Designing a nanobody against 2-polyprenyl-6-hydroxyphenol methylase

The target is 2-polyprenyl-6-hydroxyphenol methylase from Pseudomonadota, possibly a single domain of it. The binder is a 122-residue nanobody with three binding loops, CDR1 to CDR3.

Target sequence: MSESWDDYAPGWDSNEAVIAYADKAHQALIQVMDPAGFRVLDFGCGTGLLSERLSPSAASIVALDPAPKMIAVLENKGLSNVATITAGLDPKLAAEHPLLTPGFDLIVASSALAFVPDYVETVSLLKQLLKPGGRLIQWDWLKKQDDEGAGFSPHQIRSAMTAAGLVDCTVSTAFSVQAGGDKMDVLMGVARNN

Starting nanobody: QVQLVETGGGLVQAGGSLRLSCAASGNSISRYIAGWYRQAPGKQRELVAAIGILGVAKYADSVQGRFTISRDNAKNAVYLQMNSLTPEDTAVYFCNASVRSIRRGGELVDYWGQGTQVTVSS

This is the structural model for those sequences.
């Protein structure tokens, strides 16, 4: 992630498409699981729209994003069970950070994994942070595998999750968002750590 | 591949307005970050405005409040409304579309138009 995301922080939470995405991702999550009592990682949390929706039911949330202005917006929301990390995820952080090393029942990555430098390596790091039986959920734009542009094919998501050692992988078109005058489909990938 | 073609440049008096258009072809730009950059003679190209996939925009300090970037994915187009122009806005304006490519190991991929001249006279 880069500092360029910080400049988008003003106006992020008031954008209709951003709000719709967060609402629909949360709705899709609760259709497949109950996060009550879970220790959750919100990977690439941005301003924390998904953390905000999960906070009432989750036991605790760790929200990670490298953009300090995004994290500042999240912190101003005053969510008592959310702790923040202003950093990009790398092997050292995953192995050593005291908020990360206990592991998670659920990791959510909402519109974040398309923007990391190395998708496959990042999925592998996220798998390492899951408790046994924990799940990873990814939401990203649907695209054909050979296309440029932000997003994934279902095969790319399934392949990365399987290569990381996750099981019971499912990938579906979970919802659509109107953006820029266009209906854009969003994939949801769900996988479990043994 | 994406091709970008800018239109709407020209000569305008200080205090005036222009609207730049960028038509994309070859592929949809709906999953790209779109932007406008400018380059005045003897200066480096600088960011003017960018707009994310979901439509949230950012602006250079020098244009904040005067310029508005927008996108219309159905028309595969990006726009820059420029108001309250000053001679310091004189430059060649370039449309840009960018994305991190999973296929290229996360490298940033940029596409650029050939530019349109904007000249602001006093």
């Amino acid at each position: 992630m880069s500092e360029s995301w910080d400049d988008y922080a003003p106006g992020w939470d008031s954008n209709e498409a951003v709000i719709a995405y967060a609402d629909k991702a949360h709705q899709a999550l609760i259709q497949v699981m109950d996060p009550a009592g879970f220790r959750v990682l919100d990977f690439g949390c941005g301003t924390g729209l998904l953390s905000e929706r999960l906070s009432p039911s989750a036991a605790s949330i760790v929200a990670l994003d490298p953009a300090p202005k995004m994290i500042a917006v999240l912190e101003n929301k005053g969510l008592s069970n959310v702790a923040t990390i202003t950093a990009g995820l790398d092997p050292k952080l995953a192995a050593e950070h005291p908020l990360l090393t206990p592991g998670f029942d659920l990791i959510v990555a909402s519109s974040a994994l398309a923007f990391v430098p190395d998708y496959v390596e990042t999925v592998s790091l996220l798998k390492q942070l899951l408790k046994p039986g924990g799940r990873l959920i990814q939401w990203d734009w649907l695209k054909k595998q050979d296309d440029e542009g932000a997003g994934f094919s279902p095969h790319q998501i399934r392949s990365a999750m399987t290569a990381a050692g996750l099981v019971d992988c499912t990938v579906s078109t979970a919802f659509s968002v109107q953006a820029g005058g266009d209906k854009m489909d969003v994939l949801m990938g769900v996988a479990r750590n043994n | 591949q994406v091709q970008l073609v800018e239109t709407g440049g020209g000569l305008v008096q200080a205090g005036g307005s222009l609207r730049l258009s960028c038509a994309a072809s070859g592929n949809s730009i709906s999953r790209y970050i779109a932007g406008w950059y400018r380059q005045a003679p003897g200066k480096q190209r600088e960011l003017v405005a960018a707009i994310g996939i979901l439509g949230v925009a950012k602006y250079a300090d020098s244009v904040q409040g005067r310029f508005t970037i927008s996108r219309d994915n159905a028309k595969n187009a990006v726009y820059l409304q420029m108001n309250s122009l000053t001679p310091e806005d004189t430059a060649v304006y370039f449309c840009n579309a960018s994305v991190r490519s999973i296929r290229r190991g996360g490298e940033l991929v940029d596409y650029w138009g050939q530019g349109t001249q904007v000249t602001v006279s006093s």

The site on the target includes helical residues such as W5, D7, Y8 and F115, strand residues W141 and M184, and a loop running from L142 to F152. Numbering is sequential along each chain and follows no antibody scheme.

All structures and binding effects here are computed, not measured. Each mutant is made from, and compared with, the working design, meaning the best one so far.

Mutant 1. What verdict would you give I33L with K58D for binding the target? Prediction: Strongly unfavourable; binding drops sharply. In the starting nanobody, I33 in CDR1 rests on target W5, while K58 in CDR2 lies against target Y8 and forms a salt bridge with D7. The mutant cannot be placed reliably. An aspartate may repel target D7, but the effects of the two substitutions cannot be separated.

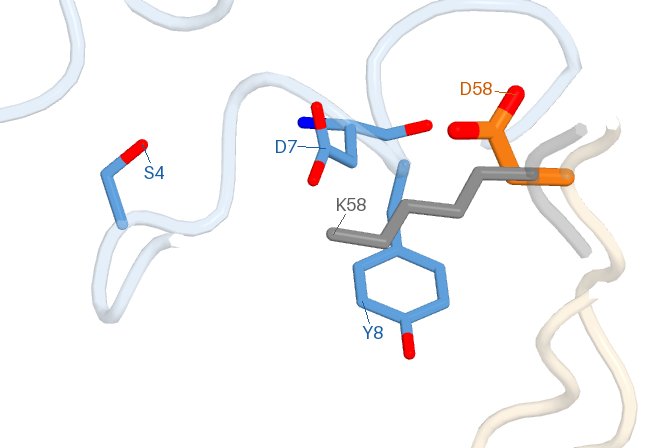
K58D beside target S4, D7 and Y8, with the old side chain gray, the new one orange and target residues blue. Only one of the repeated predictions is pictured each time, with dashes for its possible hydrogen bonds; the text goes by what most predictions agree on, which may be fewer bonds.

Mutant 2. Is A50L a gain, a loss or neutral for binding? Prediction: Loss. This CDR2 alanine only grazes target Y8. Leucine reaches both Y8 and E3, but binder K58 loses its own packing against Y8, so the added bulk may displace a useful neighbour.

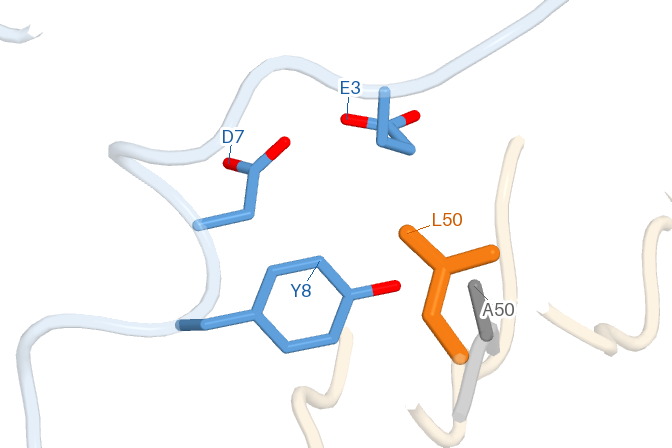
A50L with target E3, D7 and Y8.

Mutant 3. What would you expect I51W to do to binding strength, if anything? Prediction: Probably weaken it greatly. I51 in CDR2 hardly meets target Y8, and with tryptophan no dependable binding arrangement emerges. Contacts offer little explanation, though the large ring may disturb the nanobody's own packing.

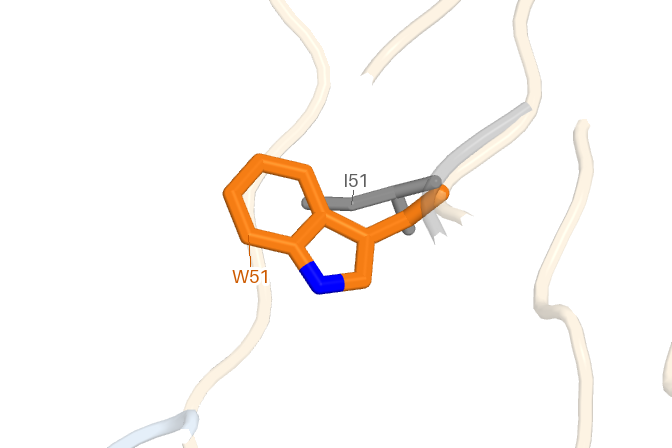
I51W laid onto the working design's pose, with no target residue near enough to draw.

Mutant 4. Is the I53A and Y111F mutant a stronger or weaker binder than the working design? Prediction: Weaker. I53 in CDR2 sits against target W141 and M184, whereas alanine only brushes A179 and M184. In CDR3, phenylalanine gives up Y111's faint contact with target E148. Lost hydrophobic packing is a plausible cause, although neither substitution is tested alone.

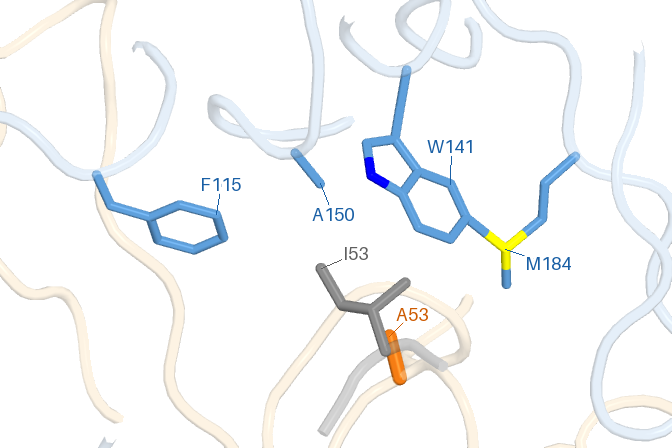
I53A among target F115, W141, A150 and M184.

Mutant 5. What is your verdict on V99A? Prediction: Neutral; binding is flat. Shortening this CDR3 side chain keeps its contact with target G149 and drops the one with A150. Elsewhere, binder Y32 gains a hydrogen bond to the G149 backbone and binder L54 reaches target Y21, which may compensate. The starting nanobody remains the working design.

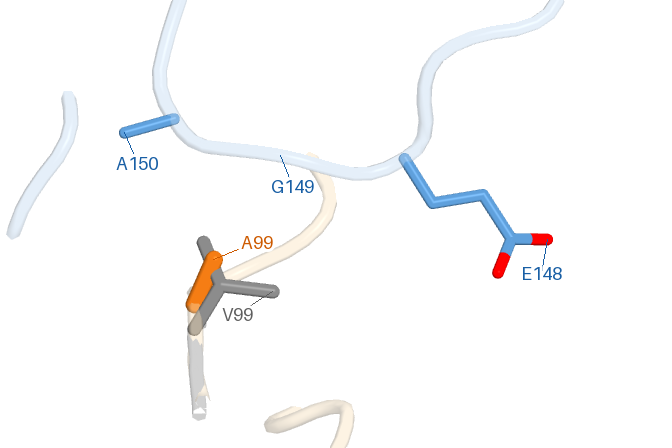
V99A beside target E148, G149 and A150.

Mutant 6. Would you label R103D a gain, a loss or neutral? Prediction: Gain. The CDR3 arginine pairs with target E148. Aspartate instead forms a salt bridge with target K143 and a hydrogen bond with Q156. Although this target loop is rich in acids, its lysine appears to make a negative charge the better fit here. Binder K58 loses its salt bridge to target D7, yet the mutant comes out ahead, and R103D is carried forward.

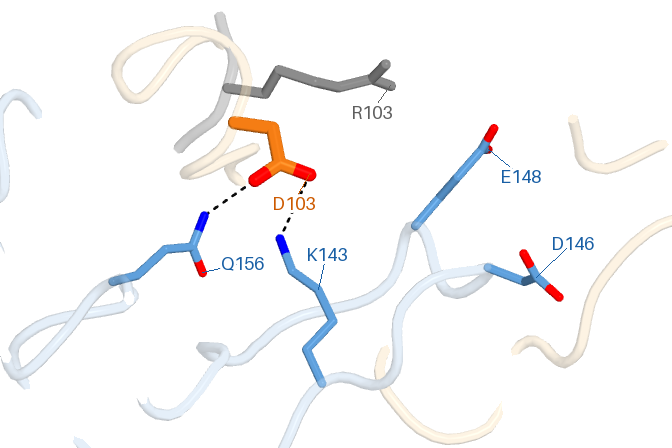
R103D with target K143, D146, E148 and Q156.

Mutant 7. How would you expect R31V with Y111W to affect binding? Prediction: Probably weaken it severely. R31 in CDR1 lies along target W141, G149 and A150, hydrogen-bonds to the A150 backbone and pairs with D147. Binder Y111 only skims target E148. No trustworthy complex is found for the mutant. Valine may be too short to cover the arginine's surface, but the tryptophan could also be responsible.

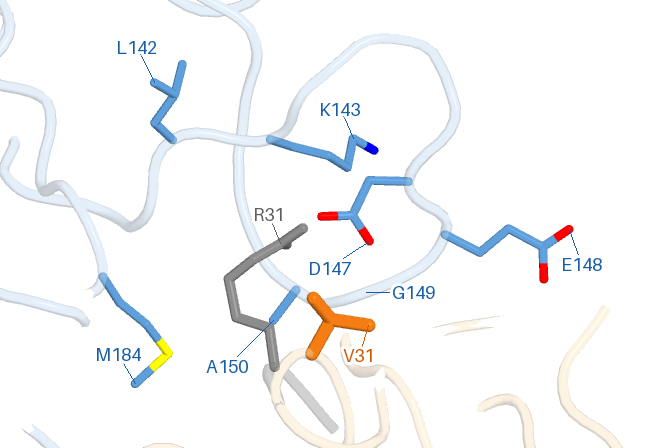
R31V laid onto the working design's pose, near target K143, D147, G149, A150 and M184.

Mutant 8. Does V99A with I102V make a stronger or weaker binder than the working design? Prediction: Stronger. In CDR3, A99 again touches only target G149, while V102 keeps the isoleucine's contact with target F152 and adds Q156. Smaller side chains may let the loop settle more closely. The neutral result for V99A in mutant 5 points toward I102V or the combination, and both substitutions are kept.

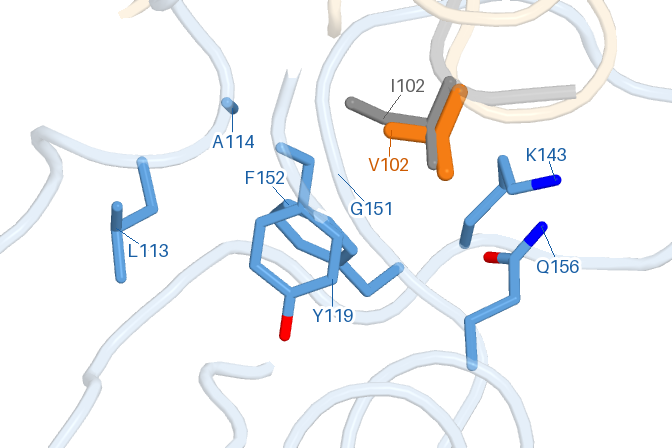
I102V near target Y119, K143, F152 and Q156.

Mutant 9. What verdict would you give R31F? Prediction: Neutral; binding holds level. Phenylalanine loses the salt bridge to target D147 and the arginine's side-chain hydrogen bonds. It still covers target W141, K143, G149, A150 and M184, packs against L142 and D147, and keeps the backbone bond to A150. Broad packing seems able to stand in for charge. The working design retains R31.

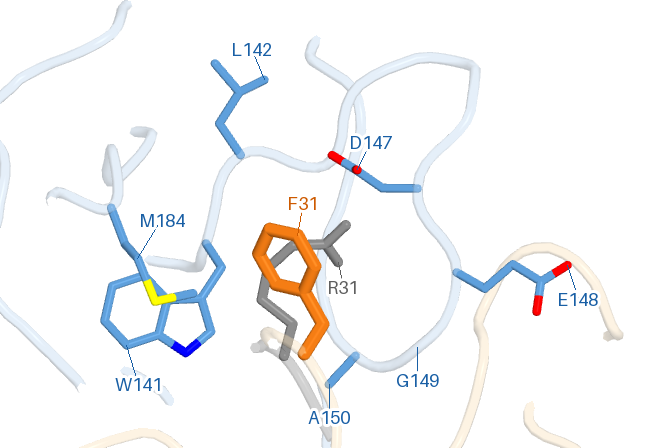
R31F with target W141, L142, D147, A150 and M184.

Mutant 10. Is G52A a gain, a loss or neutral? Prediction: Gain. This CDR2 glycine scarcely reaches target Y8, whereas alanine packs against it. The methyl group may fill a small gap or steady the loop. Nearby, binder L54 gains contact with target Y21 and loses a backbone hydrogen bond to N15. G52A joins the working design.

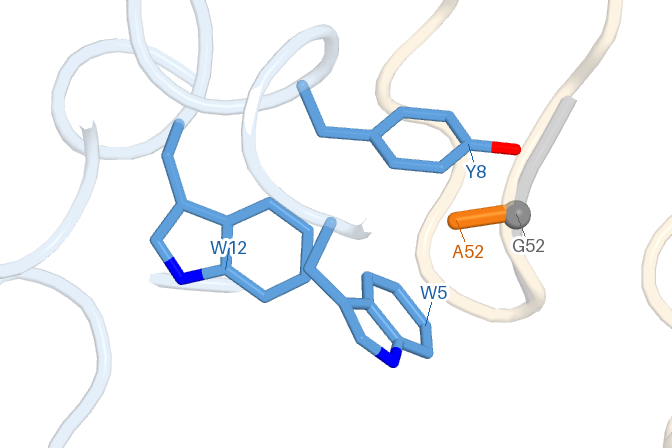
G52A beside target W5, Y8 and W12.

Mutant 11. What, if anything, should A57I do to binding strength? Prediction: Probably weaken it. At this CDR2 position, isoleucine makes only the same glancing contact with target Y8 as alanine. Farther away, binder R31 loses its packing on target W141 and a hydrogen bond to G149, while new contacts form around target E148. The nanobody may shift, but the local contacts do not explain the loss.

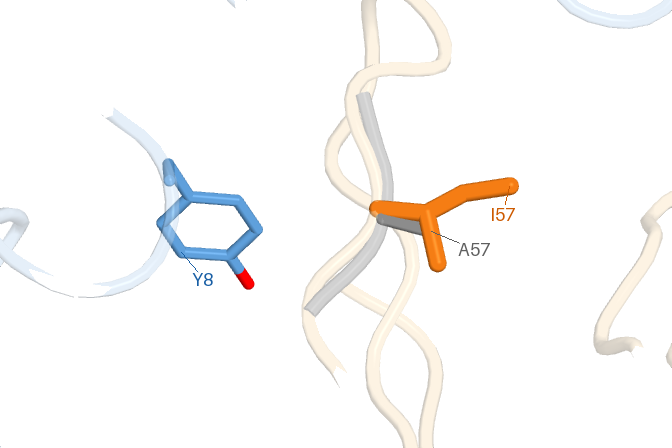
A57I with target Y8.

Mutant 12. Is G55D a stronger or weaker binder than the working design? Prediction: Weaker. G55 in CDR2 lightly touches target N15, and aspartate makes a new hydrogen bond to the backbone of target G180. However, binder R31 loses its packing on target W141 and its side-chain bonds to G149 and A150. Glycine may allow a loop shape that aspartate strains.

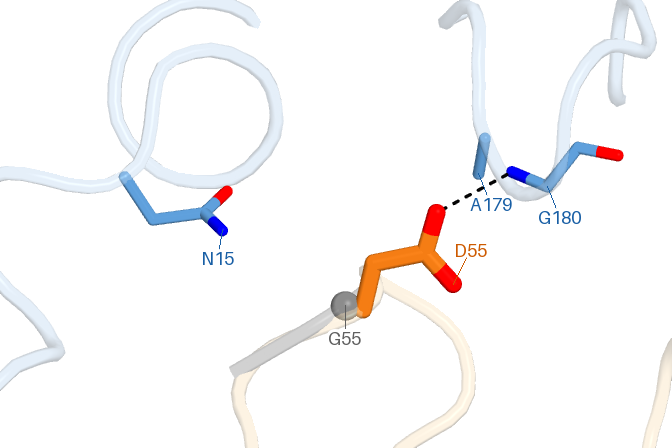
G55D near target N15, A179 and G180.

Mutant 13. What is your verdict on R100P with V109K, both in CDR3? Prediction: Neutral; binding is about unchanged. R100 lies against target F115 and P117 and hydrogen-bonds to the F115 backbone. Proline trades this for packing on target A114, F115 and A150. Lysine loosens the contact V109 makes with target E148. Gains and losses may cancel, and neither substitution is kept.

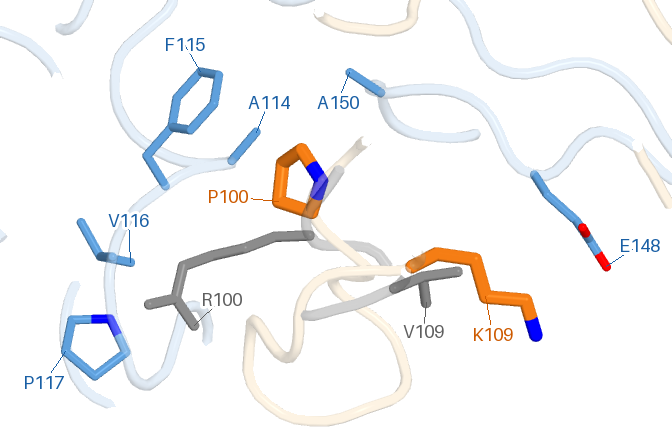
R100P and V109K with target A114, F115, P117, E148 and A150.

Mutant 14. Would you label K58N with Y111I a gain, a loss or neutral? Prediction: Neutral. Asparagine gives up the lysine's contact with target E3, stays against D7 and Y8, and adds a hydrogen bond to Y8. Isoleucine loses Y111's hydrogen bond to target E148, which binder Q1, V2 and N27 now engage. A positive charge at binder position 58 therefore seems dispensable. The working design stays as it is.

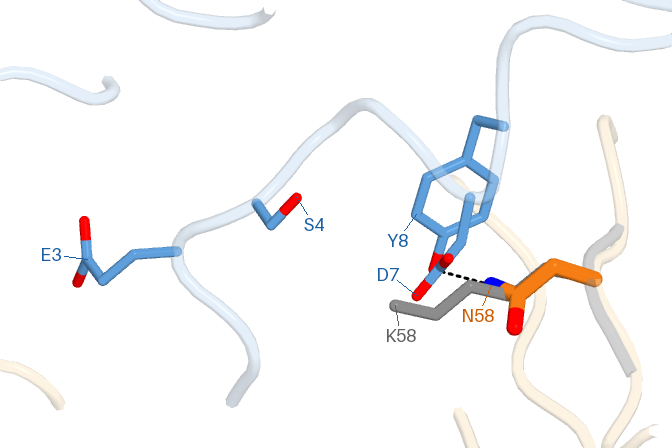
K58N beside target E3, S4, D7 and Y8.

Mutant 15. What would you expect R31Y to do to binding? Prediction: Probably nothing. Tyrosine covers the same target residues as phenylalanine in mutant 9 and hydrogen-bonds to the backbone of target L142. The salt bridge to target D147 goes, while the backbone bond to A150 remains. Reach again appears to matter more than charge, and R31 stays.

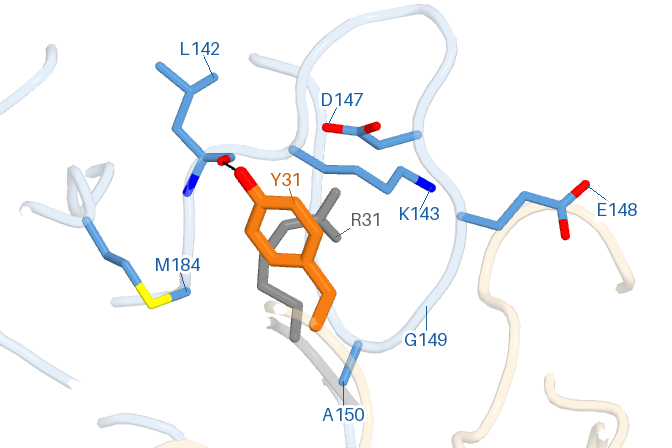
R31Y with target L142, K143, D147, A150 and M184.

Mutant 16. Does D103T with V109K bind more strongly or more weakly than the working design? Prediction: More weakly. Threonine keeps the hydrogen bond to target Q156 but cannot form the salt bridge with K143. Lysine loses V109's contact with target E148, and binder R104 loses its salt bridge there too. Since V109K is tolerated in mutant 13, the missing aspartate is the likelier cause, though it is not isolated.

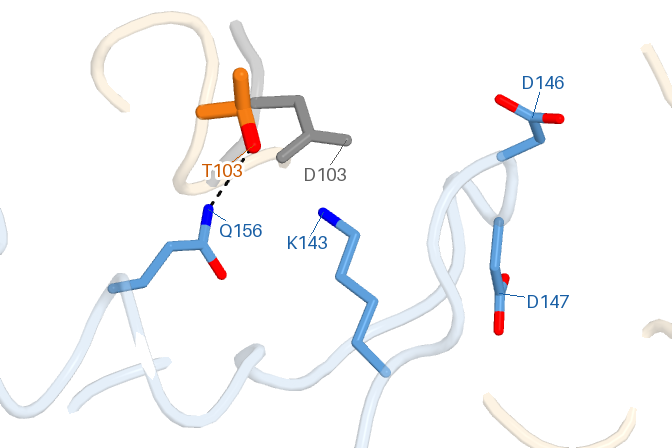
D103T near target K143, D146, D147 and Q156.

Mutant 17. What verdict would you give V109P? Prediction: Strongly unfavourable; binding falls steeply. Proline rests on target E148 as valine does, but three other CDR3 contacts disappear: binder R100 with target P117, D103 with target Q156, and R104 with target E148. Proline's constrained backbone probably reshapes the loop.

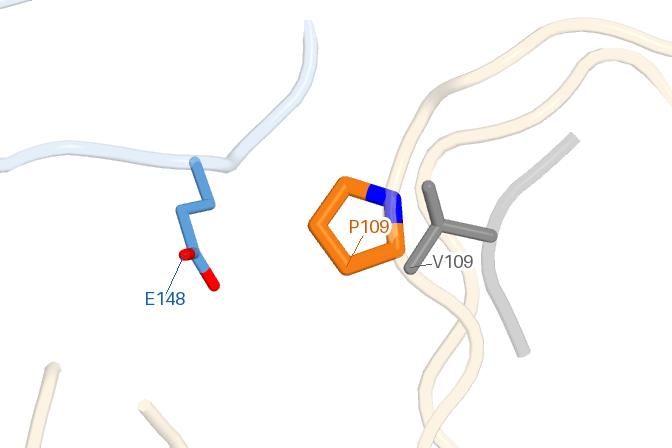
V109P beside target E148.

The best design overall is mutant 10, which carries G52A, V99A, I102V and R103D. It is predicted to bind far better than the starting nanobody, and its interface is modelled with confidence.

Final nanobody: QVQLVETGGGLVQAGGSLRLSCAASGNSISRYIAGWYRQAPGKQRELVAAIAILGVAKYADSVQGRFTISRDNAKNAVYLQMNSLTPEDTAVYFCNASARSVDRGGELVDYWGQGTQVTVSS

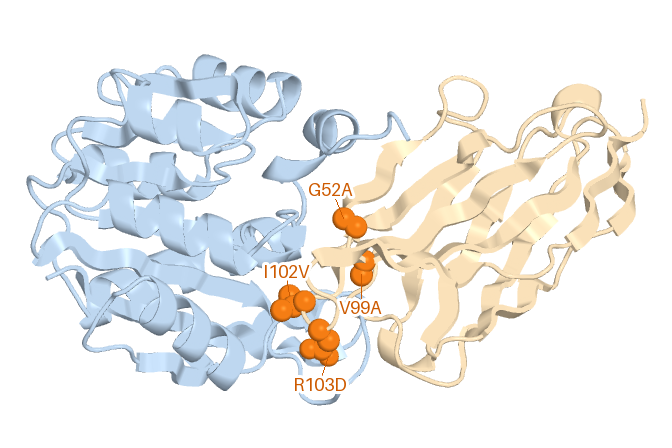
The whole final complex, with the target pale blue, the binder pale orange and side chains that differ from the start as orange spheres.

Against this target, the predictions favour a long or aromatic side chain at binder position 31, spanning target W141, A150 and M184. Arginine, phenylalanine and tyrosine serve about equally. In CDR2, they favour alanine at 52 against target Y8, with hydrophobic I53 and L54 against target W141. Binder position 58 appears to accept lysine or asparagine. In CDR3, they favour small nonpolar side chains at 99 and 102, beside target G149 and F152, and an aspartate at 103 facing target K143 and Q156.

The predictions argue against added bulk at binder positions 50, 51 and 57, aspartate at 55 and proline at 109. With less certainty, because the evidence comes from paired substitutions, they also discourage shortening 31 or 53, placing an acid at 58 and removing the charge at 103.